Scientist: This site on TusC, a sulfurtransferase complex subunit from Gammaproteobacteria, mixes greasy side chains with charged ones. How does a nanobody cover the first kind without stranding the second away from water?

The target: MSQPSKKILVVNRKSPYGSLRSREAIDTLLVASAYGVDVSALYLDDGVFQLVKSQHPEQIQSKNIAKMVSAFEMYDLKNIYVDEQSIAYRGLQAQDFVTPVKVLNTDQIKSLLHQQDQILSF

The starting nanobody: DVQLVESGGGLVQAGGSLGLSCAASGTTISDAYMGWYRQAPGKQREMVATSNDDGSTEYADSAKGRFTISRDNAKNTVYLQMNSLKPEDTAVYYCNYLYVDDDLDFGYYWGQGTQVTVSS

Structure prediction before any mutation:
Amino acid sequence: MSQPSKKILVVNRKSPYGSLRSREAIDTLLVASAYGVDVSALYLDDGVFQLVKSQHPEQIQSKNIAKMVSAFEMYDLKNIYVDEQSIAYRGLQAQDFVTPVKVLNTDQIKSLLHQQDQILSF
Amino acid sequence: DVQLVESGGGLVQAGGSLGLSCAASGTTISDAYMGWYRQAPGKQREMVATSNDDGSTEYADSAKGRFTISRDNAKNTVYLQMNSLKPEDTAVYYCNYLYVDDDLDFGYYWGQGTQVTVSS
């Protein structure tokens, strides 16, 4: 008898600039995916900016978050979700992002959260 | 600070019954999705029963017909009544809380668990 894989969701709310939280989230996603964990990412609020093609690093922080995000496809991390209202409010469209995404409305996000065995919020 | 405190676990003979409680503090459960999960040694944590804020419930196949989840919003407590217990029900039982509002702010919490042991 096989057991289903644990479903883990990493939730990202914070801008890529001014905090190390976004880098910690990406590291978690990449490591979990490399170990074959059924992991997904959800971006909402200012977190959607983590996916945007990088313009300039404006802070002393040393890593380009958008470049780290571009590795998601290489690690076979395909379940990248974004909040429809967050991107609409911020004037963003799918072509602004460095990786393919699935756009979800509020009800779909609530359903996604209820399907997870574990939620990690950054 | 939010806490979920499970109680009611213990040792029970096969065929017996046990009632679990999960008391919440630091938050209210009335609008929350509440759940009971269990983890046996060496196994992944699995859903047993869930209670949505609209009164709907779901059960794992292994629990259907034997277990009943309920809630008392006035006491801020969720319950799991377990009947016809089997040795394979032996596990640590955890209470889970998920609340998400229309702004997608959410609370997500687990209790520390209560041990249920069913002897043959």

Colleague: None of these binders has been made or tested; structures and outcomes alike are computed. Numbering is sequential along each chain, not by an antibody scheme, and every swap is in the binder. The starting design, our current lead, makes contact mostly through its CDR3 loop.

Scientist: Verdict on aspartate 105 to tyrosine with tyrosine 108 to lysine, both in CDR3?

Colleague: Predicted to be detrimental. In the lead, Asp105 forms a salt bridge with target Arg13, and Tyr108 hydrogen-bonds to the backbone of target Asp117 and Ile119. The mutant cannot be placed reliably, so the cause is unclear.

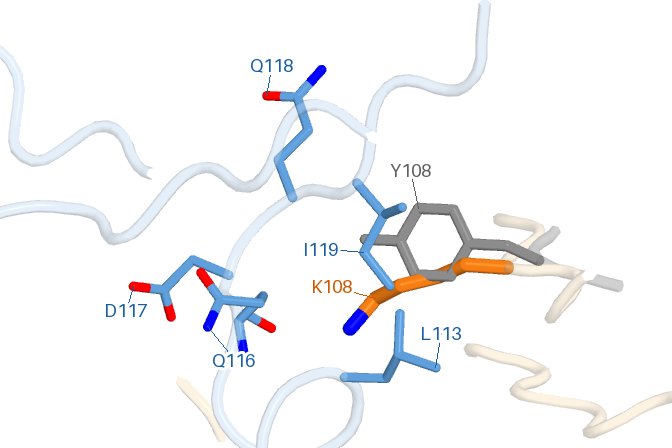
Tyrosine 108 to lysine, overlaid on the lead's pose, with the old side chain gray, the new orange, and target residues including Asp117 and Ile119 blue. Only one of the repeated predictions is pictured each time, with dashes for its possible hydrogen bonds; the text counts only contacts that most of the models share.

Scientist: Would binding be better or worse after aspartate 102 to leucine and aspartate 105 to tryptophan?

Colleague: Far worse, by prediction. These CDR3 aspartates pair with target Lys110 and Arg13, respectively. Neither replacement can form a salt bridge, which may matter, though where they settle is uncertain.

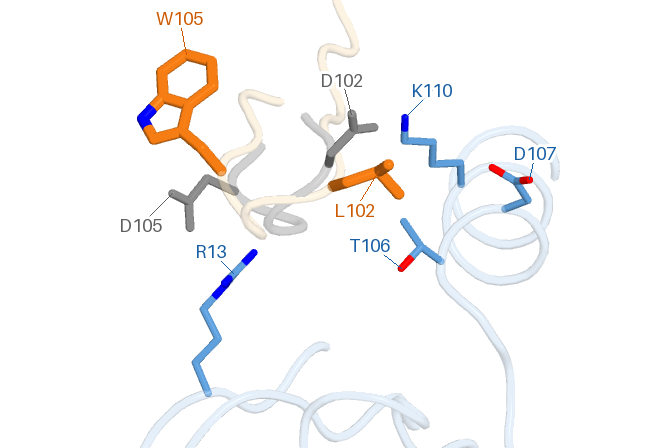
Aspartate 102 to leucine and aspartate 105 to tryptophan, overlaid near target Arg13 and Lys110.

Scientist: Could you check whether leucine 104 to methionine with aspartate 105 to glycine gives TusC a stronger partner?

Colleague: No, a much weaker one is predicted. Leu104 rests against target Asp83, Thr106 and Ile109, with a backbone hydrogen bond to Arg13. No dependable pose emerges; perhaps two more flexible residues loosen the loop.

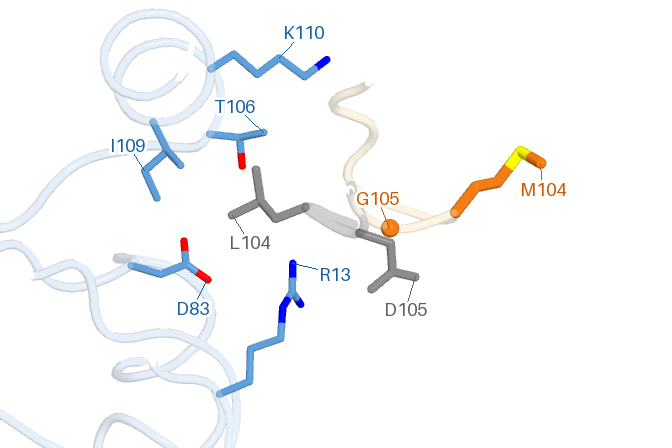
Leucine 104 to methionine and aspartate 105 to glycine, overlaid near target Arg13 and Ile109.

Scientist: Does aspartate 101 to glutamate with leucine 104 to glutamate improve or worsen binding?

Colleague: It worsens predicted binding greatly. Asp101 only grazes target Lys110, so I suspect the charge replacing Leu104 beside target Ile109, but the swaps come together and their geometry is unresolved.

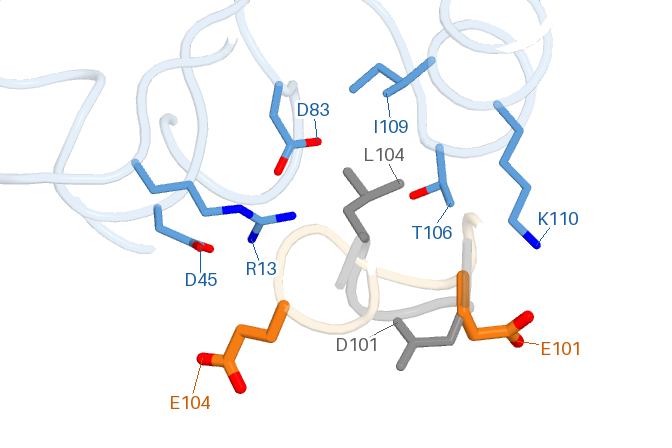
Aspartate 101 and leucine 104 each to glutamate, overlaid near target Ile109 and Lys110.

Scientist: Is binding diminished with leucine 98 to lysine and leucine 104 to tyrosine?

Colleague: Yes, sharply, in the model. Leu98 in CDR3 lies against the target's helical Leu113 and His114. Charge there and a bulky ring at 104 could each spoil a nonpolar fit, although there is no trustworthy pose to check.

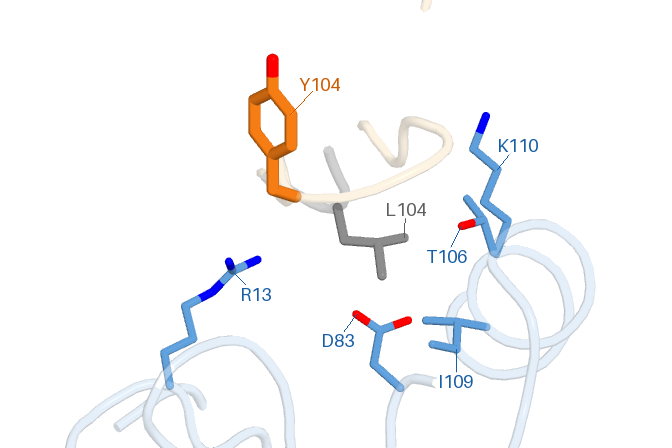
Leucine 104 to tyrosine, overlaid near target Thr106 and Ile109.

Scientist: Quick question: do tyrosine 33 to asparagine, phenylalanine 106 to glutamate and tyrosine 108 to phenylalanine help?

Colleague: No, computed binding is far worse. Tyr33 in CDR1 touches target His114, while Phe106 covers target Val11, Arg13 and Ile119. A carboxylate probably suits that largely greasy patch poorly, but position 108 also loses its hydroxyl, and the new contacts are uncertain.

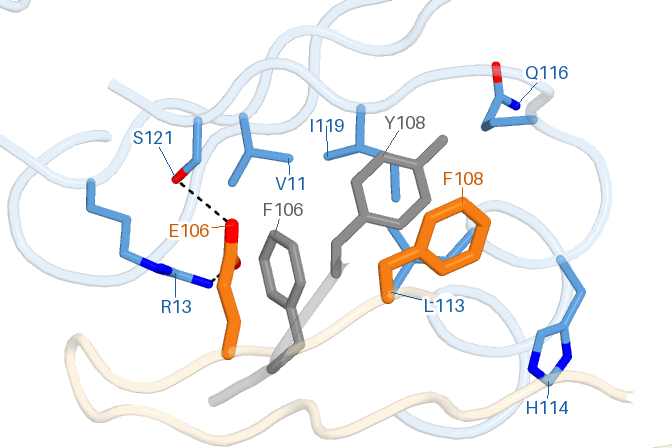
Tyrosine 108 to phenylalanine and phenylalanine 106 to glutamate, with target Val11, Arg13 and Ile119.

Scientist: Verdict on tyrosine 33 to isoleucine, aspartate 53 to glutamate and tyrosine 108 to lysine?

Colleague: Beneficial, the prediction says, and this mutant becomes the current lead. Ile33 touches target Lys110 as well as His114. In CDR2, where Asp53 has no steady partner, the longer Glu53 forms a salt bridge with that lysine. Lys108 bonds to the target backbone at Leu113 and His114, instead of Asp117 and Ile119.

The pose also shifts: the binder's framework Tyr37 gains hydrogen bonds to target His114, its Arg45 escapes the like charge of target Lys6, and its Asp102 loses its salt bridge. No single swap can take the credit.

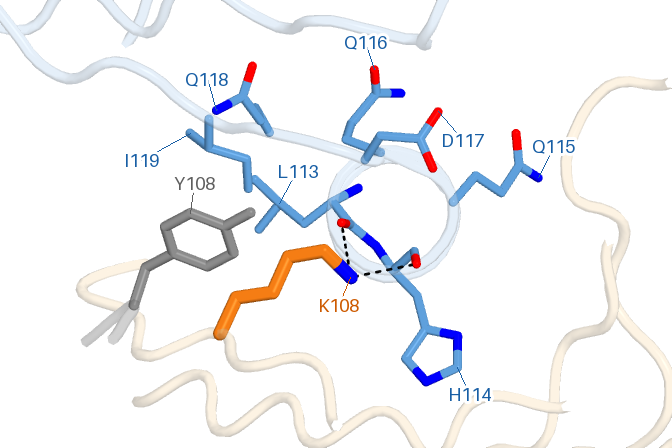
Tyrosine 108 to lysine, with target Leu113, His114, Gln116 and Ile119.

Scientist: Better or worse after leucine 104 to isoleucine and phenylalanine 106 to tyrosine?

Colleague: Much worse, as modelled. In this lead, Leu104 meets target Leu44 and Ile109, and Phe106 meets target Val11, Leu113 and Ile119. The mutant finds no convincing placement, suggesting these greasy surfaces tolerate altered branching or an added hydroxyl poorly.

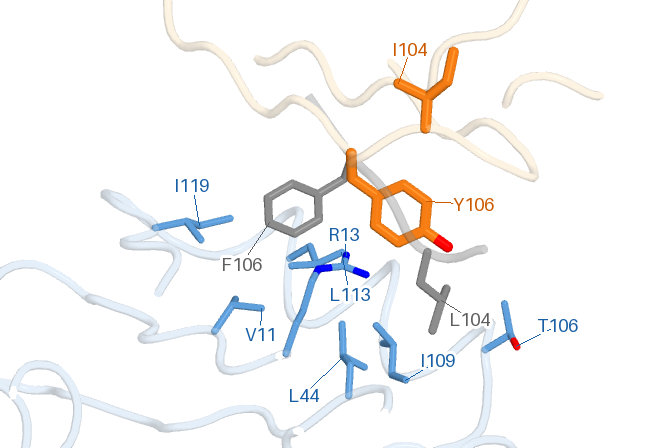
Leucine 104 to isoleucine and phenylalanine 106 to tyrosine, overlaid near target Val11, Leu44 and Ile109.

Scientist: Do isoleucine 33 to tyrosine, tyrosine 99 to arginine and aspartate 105 to asparagine make a stronger partner?

Colleague: No, a weaker one is expected. Tyr99 has no lasting contact, whereas Ile33 touches target Lys110 and His114, and Asp105 pairs with target Arg13. The restored ring may not suit the shifted pose, but the new contacts are too uncertain to tell.

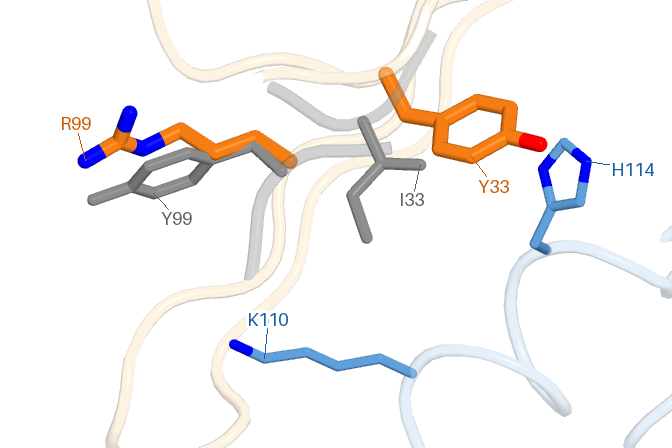
Isoleucine 33 to tyrosine and tyrosine 99 to arginine, with target Lys110 and His114.

Scientist: Can you tell me whether asparagine 96 to glutamine with leucine 98 to arginine improves or worsens binding?

Colleague: It worsens it severely in the prediction. Asn96 in CDR3 hydrogen-bonds to target His114, which Leu98 also touches. Longer side chains might crowd that helix, though their placement is unknown.

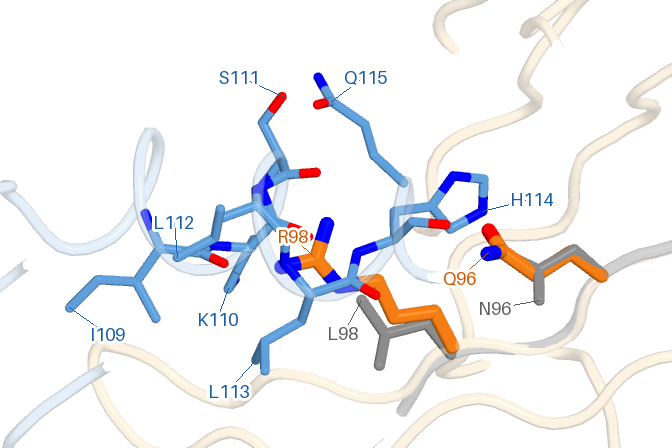
Asparagine 96 to glutamine and leucine 98 to arginine, overlaid near target Leu113 and His114.

Scientist: Is binding diminished with serine 56 to lysine and aspartate 105 to tyrosine?

Colleague: No; predicted binding is enhanced, and both swaps join the current lead. Position 56 in CDR2 has no steady contact either way. Tyr105 trades the salt bridge for packing against target Arg13, plausibly because aromatic rings sit well against arginine. It and Lys108 both appear in the first mutant, so context seems to matter.

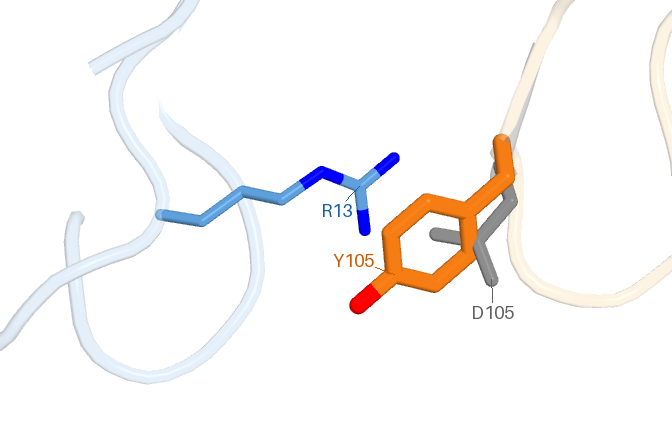
Aspartate 105 to tyrosine, with target Arg13.

Scientist: Do aspartate 103 to arginine and glycine 107 to serine make it bind better?

Colleague: Yes, computed binding goes up, making this the current lead. In CDR3, position 103 keeps its backbone hydrogen bond to target Arg13, and 107 still has no steady partner. The contacts don't explain the gain.

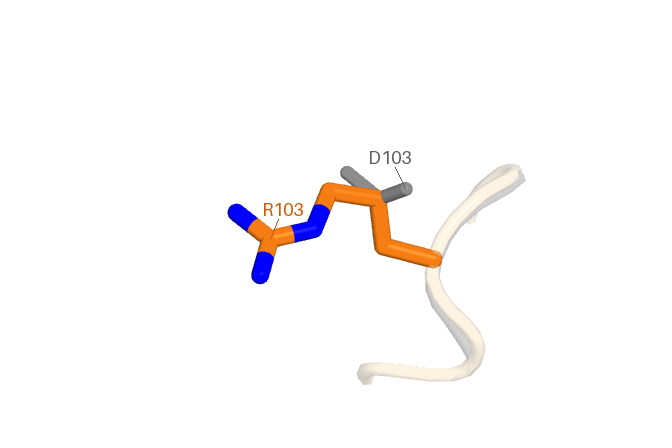
Aspartate 103 to arginine, with no target residue close enough to draw.

Scientist: Verdict on asparagine 96 to histidine, leucine 98 to phenylalanine and tyrosine 105 to lysine?

Colleague: Highly detrimental, by prediction. His96 loses the hydrogen bond to target His114, Phe98 keeps leucine's partners, and Lys105 brings positive charge beside target Arg13. The binder's Ile33 and Tyr37 also lose backbone-mediated bonds with that histidine. Together these changes apparently outweigh a regained salt bridge from Asp102 to target Lys110.

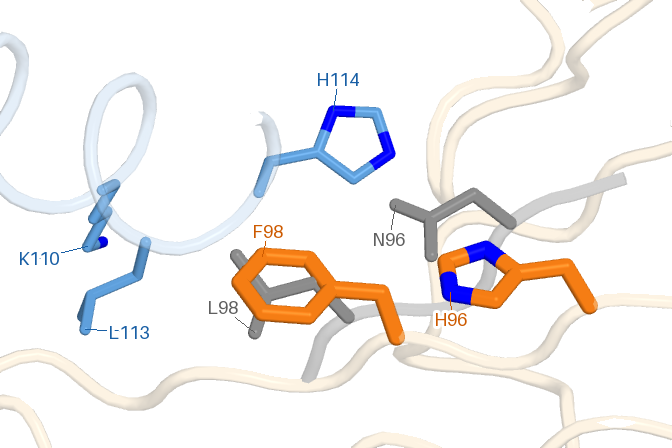
Asparagine 96 to histidine and leucine 98 to phenylalanine, with target Lys110, Leu113 and His114.

Scientist: Better or worse after leucine 98 to valine, valine 100 to isoleucine and tyrosine 105 to leucine?

Colleague: Far worse, the model suggests. The lead's Leu98 touches target Leu113 and His114, its Val100 target Lys110, and its Tyr105 target Arg13. All the replacements are greasy, yet no reliable pose results, so shape probably matters too.

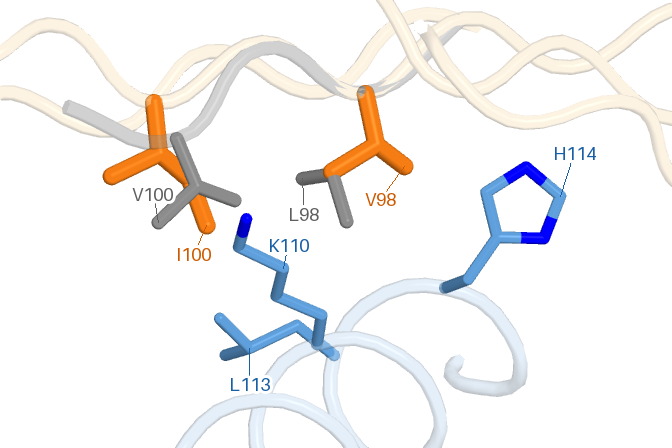
Leucine 98 to valine and valine 100 to isoleucine, overlaid near target Lys110, Leu113 and His114.

Scientist: Does threonine 50 to serine with phenylalanine 106 to arginine give TusC a stronger partner?

Colleague: No, a far weaker one is predicted. Thr50 in CDR2 merely brushes target His114. The pose is uncertain, but my likelier suspect is charge replacing the ring that covers target Val11, Leu113 and Ile119.

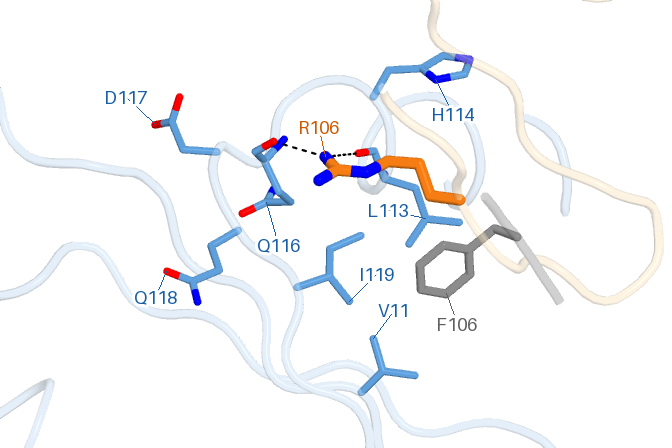
Phenylalanine 106 to arginine, with target Val11, Leu113 and Ile119.

Scientist: Do leucine 104 to tryptophan and tyrosine 105 to arginine improve or worsen binding?

Colleague: They worsen modelled binding. Trp104 keeps leucine's contacts and adds target Thr106 and Leu113, but Arg105 hardly reaches target Arg13. The binder's Val100, Arg103 and Phe106 lose contact with target Lys110, Arg13 and Val11, respectively. Extra bulk may displace the surrounding loop.

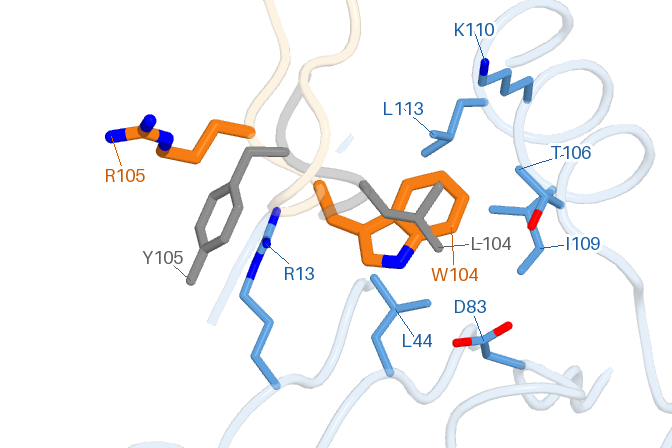
Leucine 104 to tryptophan and tyrosine 105 to arginine, with target Arg13, Leu44 and Ile109.

Scientist: Which design comes out best?

Colleague: The current lead, carrying Ile33, Glu53, Lys56, Arg103, Tyr105, Ser107 and Lys108. It is predicted to bind far better than the start, with moderate confidence in its interface.

Its sequence: DVQLVESGGGLVQAGGSLGLSCAASGTTISDAIMGWYRQAPGKQREMVATSNEDGKTEYADSAKGRFTISRDNAKNTVYLQMNSLKPEDTAVYYCNYLYVDDRLYFSKYWGQGTQVTVSS

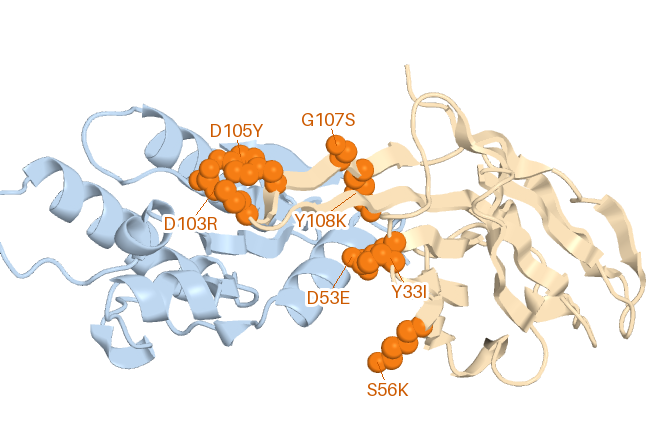
The final complex, with the target pale blue, the binder pale orange, and side chains differing from the start as orange spheres.

Scientist: So what does this target want?

Colleague: The predictions favor a nonpolar core of binder Leu98, Leu104 and Phe106 over target Val11, Leu44, Ile109, Leu113 and Ile119. Around it, they favor Ile33 packing and Tyr37 and Asn96 hydrogen bonds at target His114, an acid at 53 reaching target Lys110, an aromatic ring at 105 against target Arg13, and Lys108 bonding to the target backbone. They disfavor charge or reshaping in that core, and positive charge at 105. Since every mutant combines swaps, these preferences remain inferences.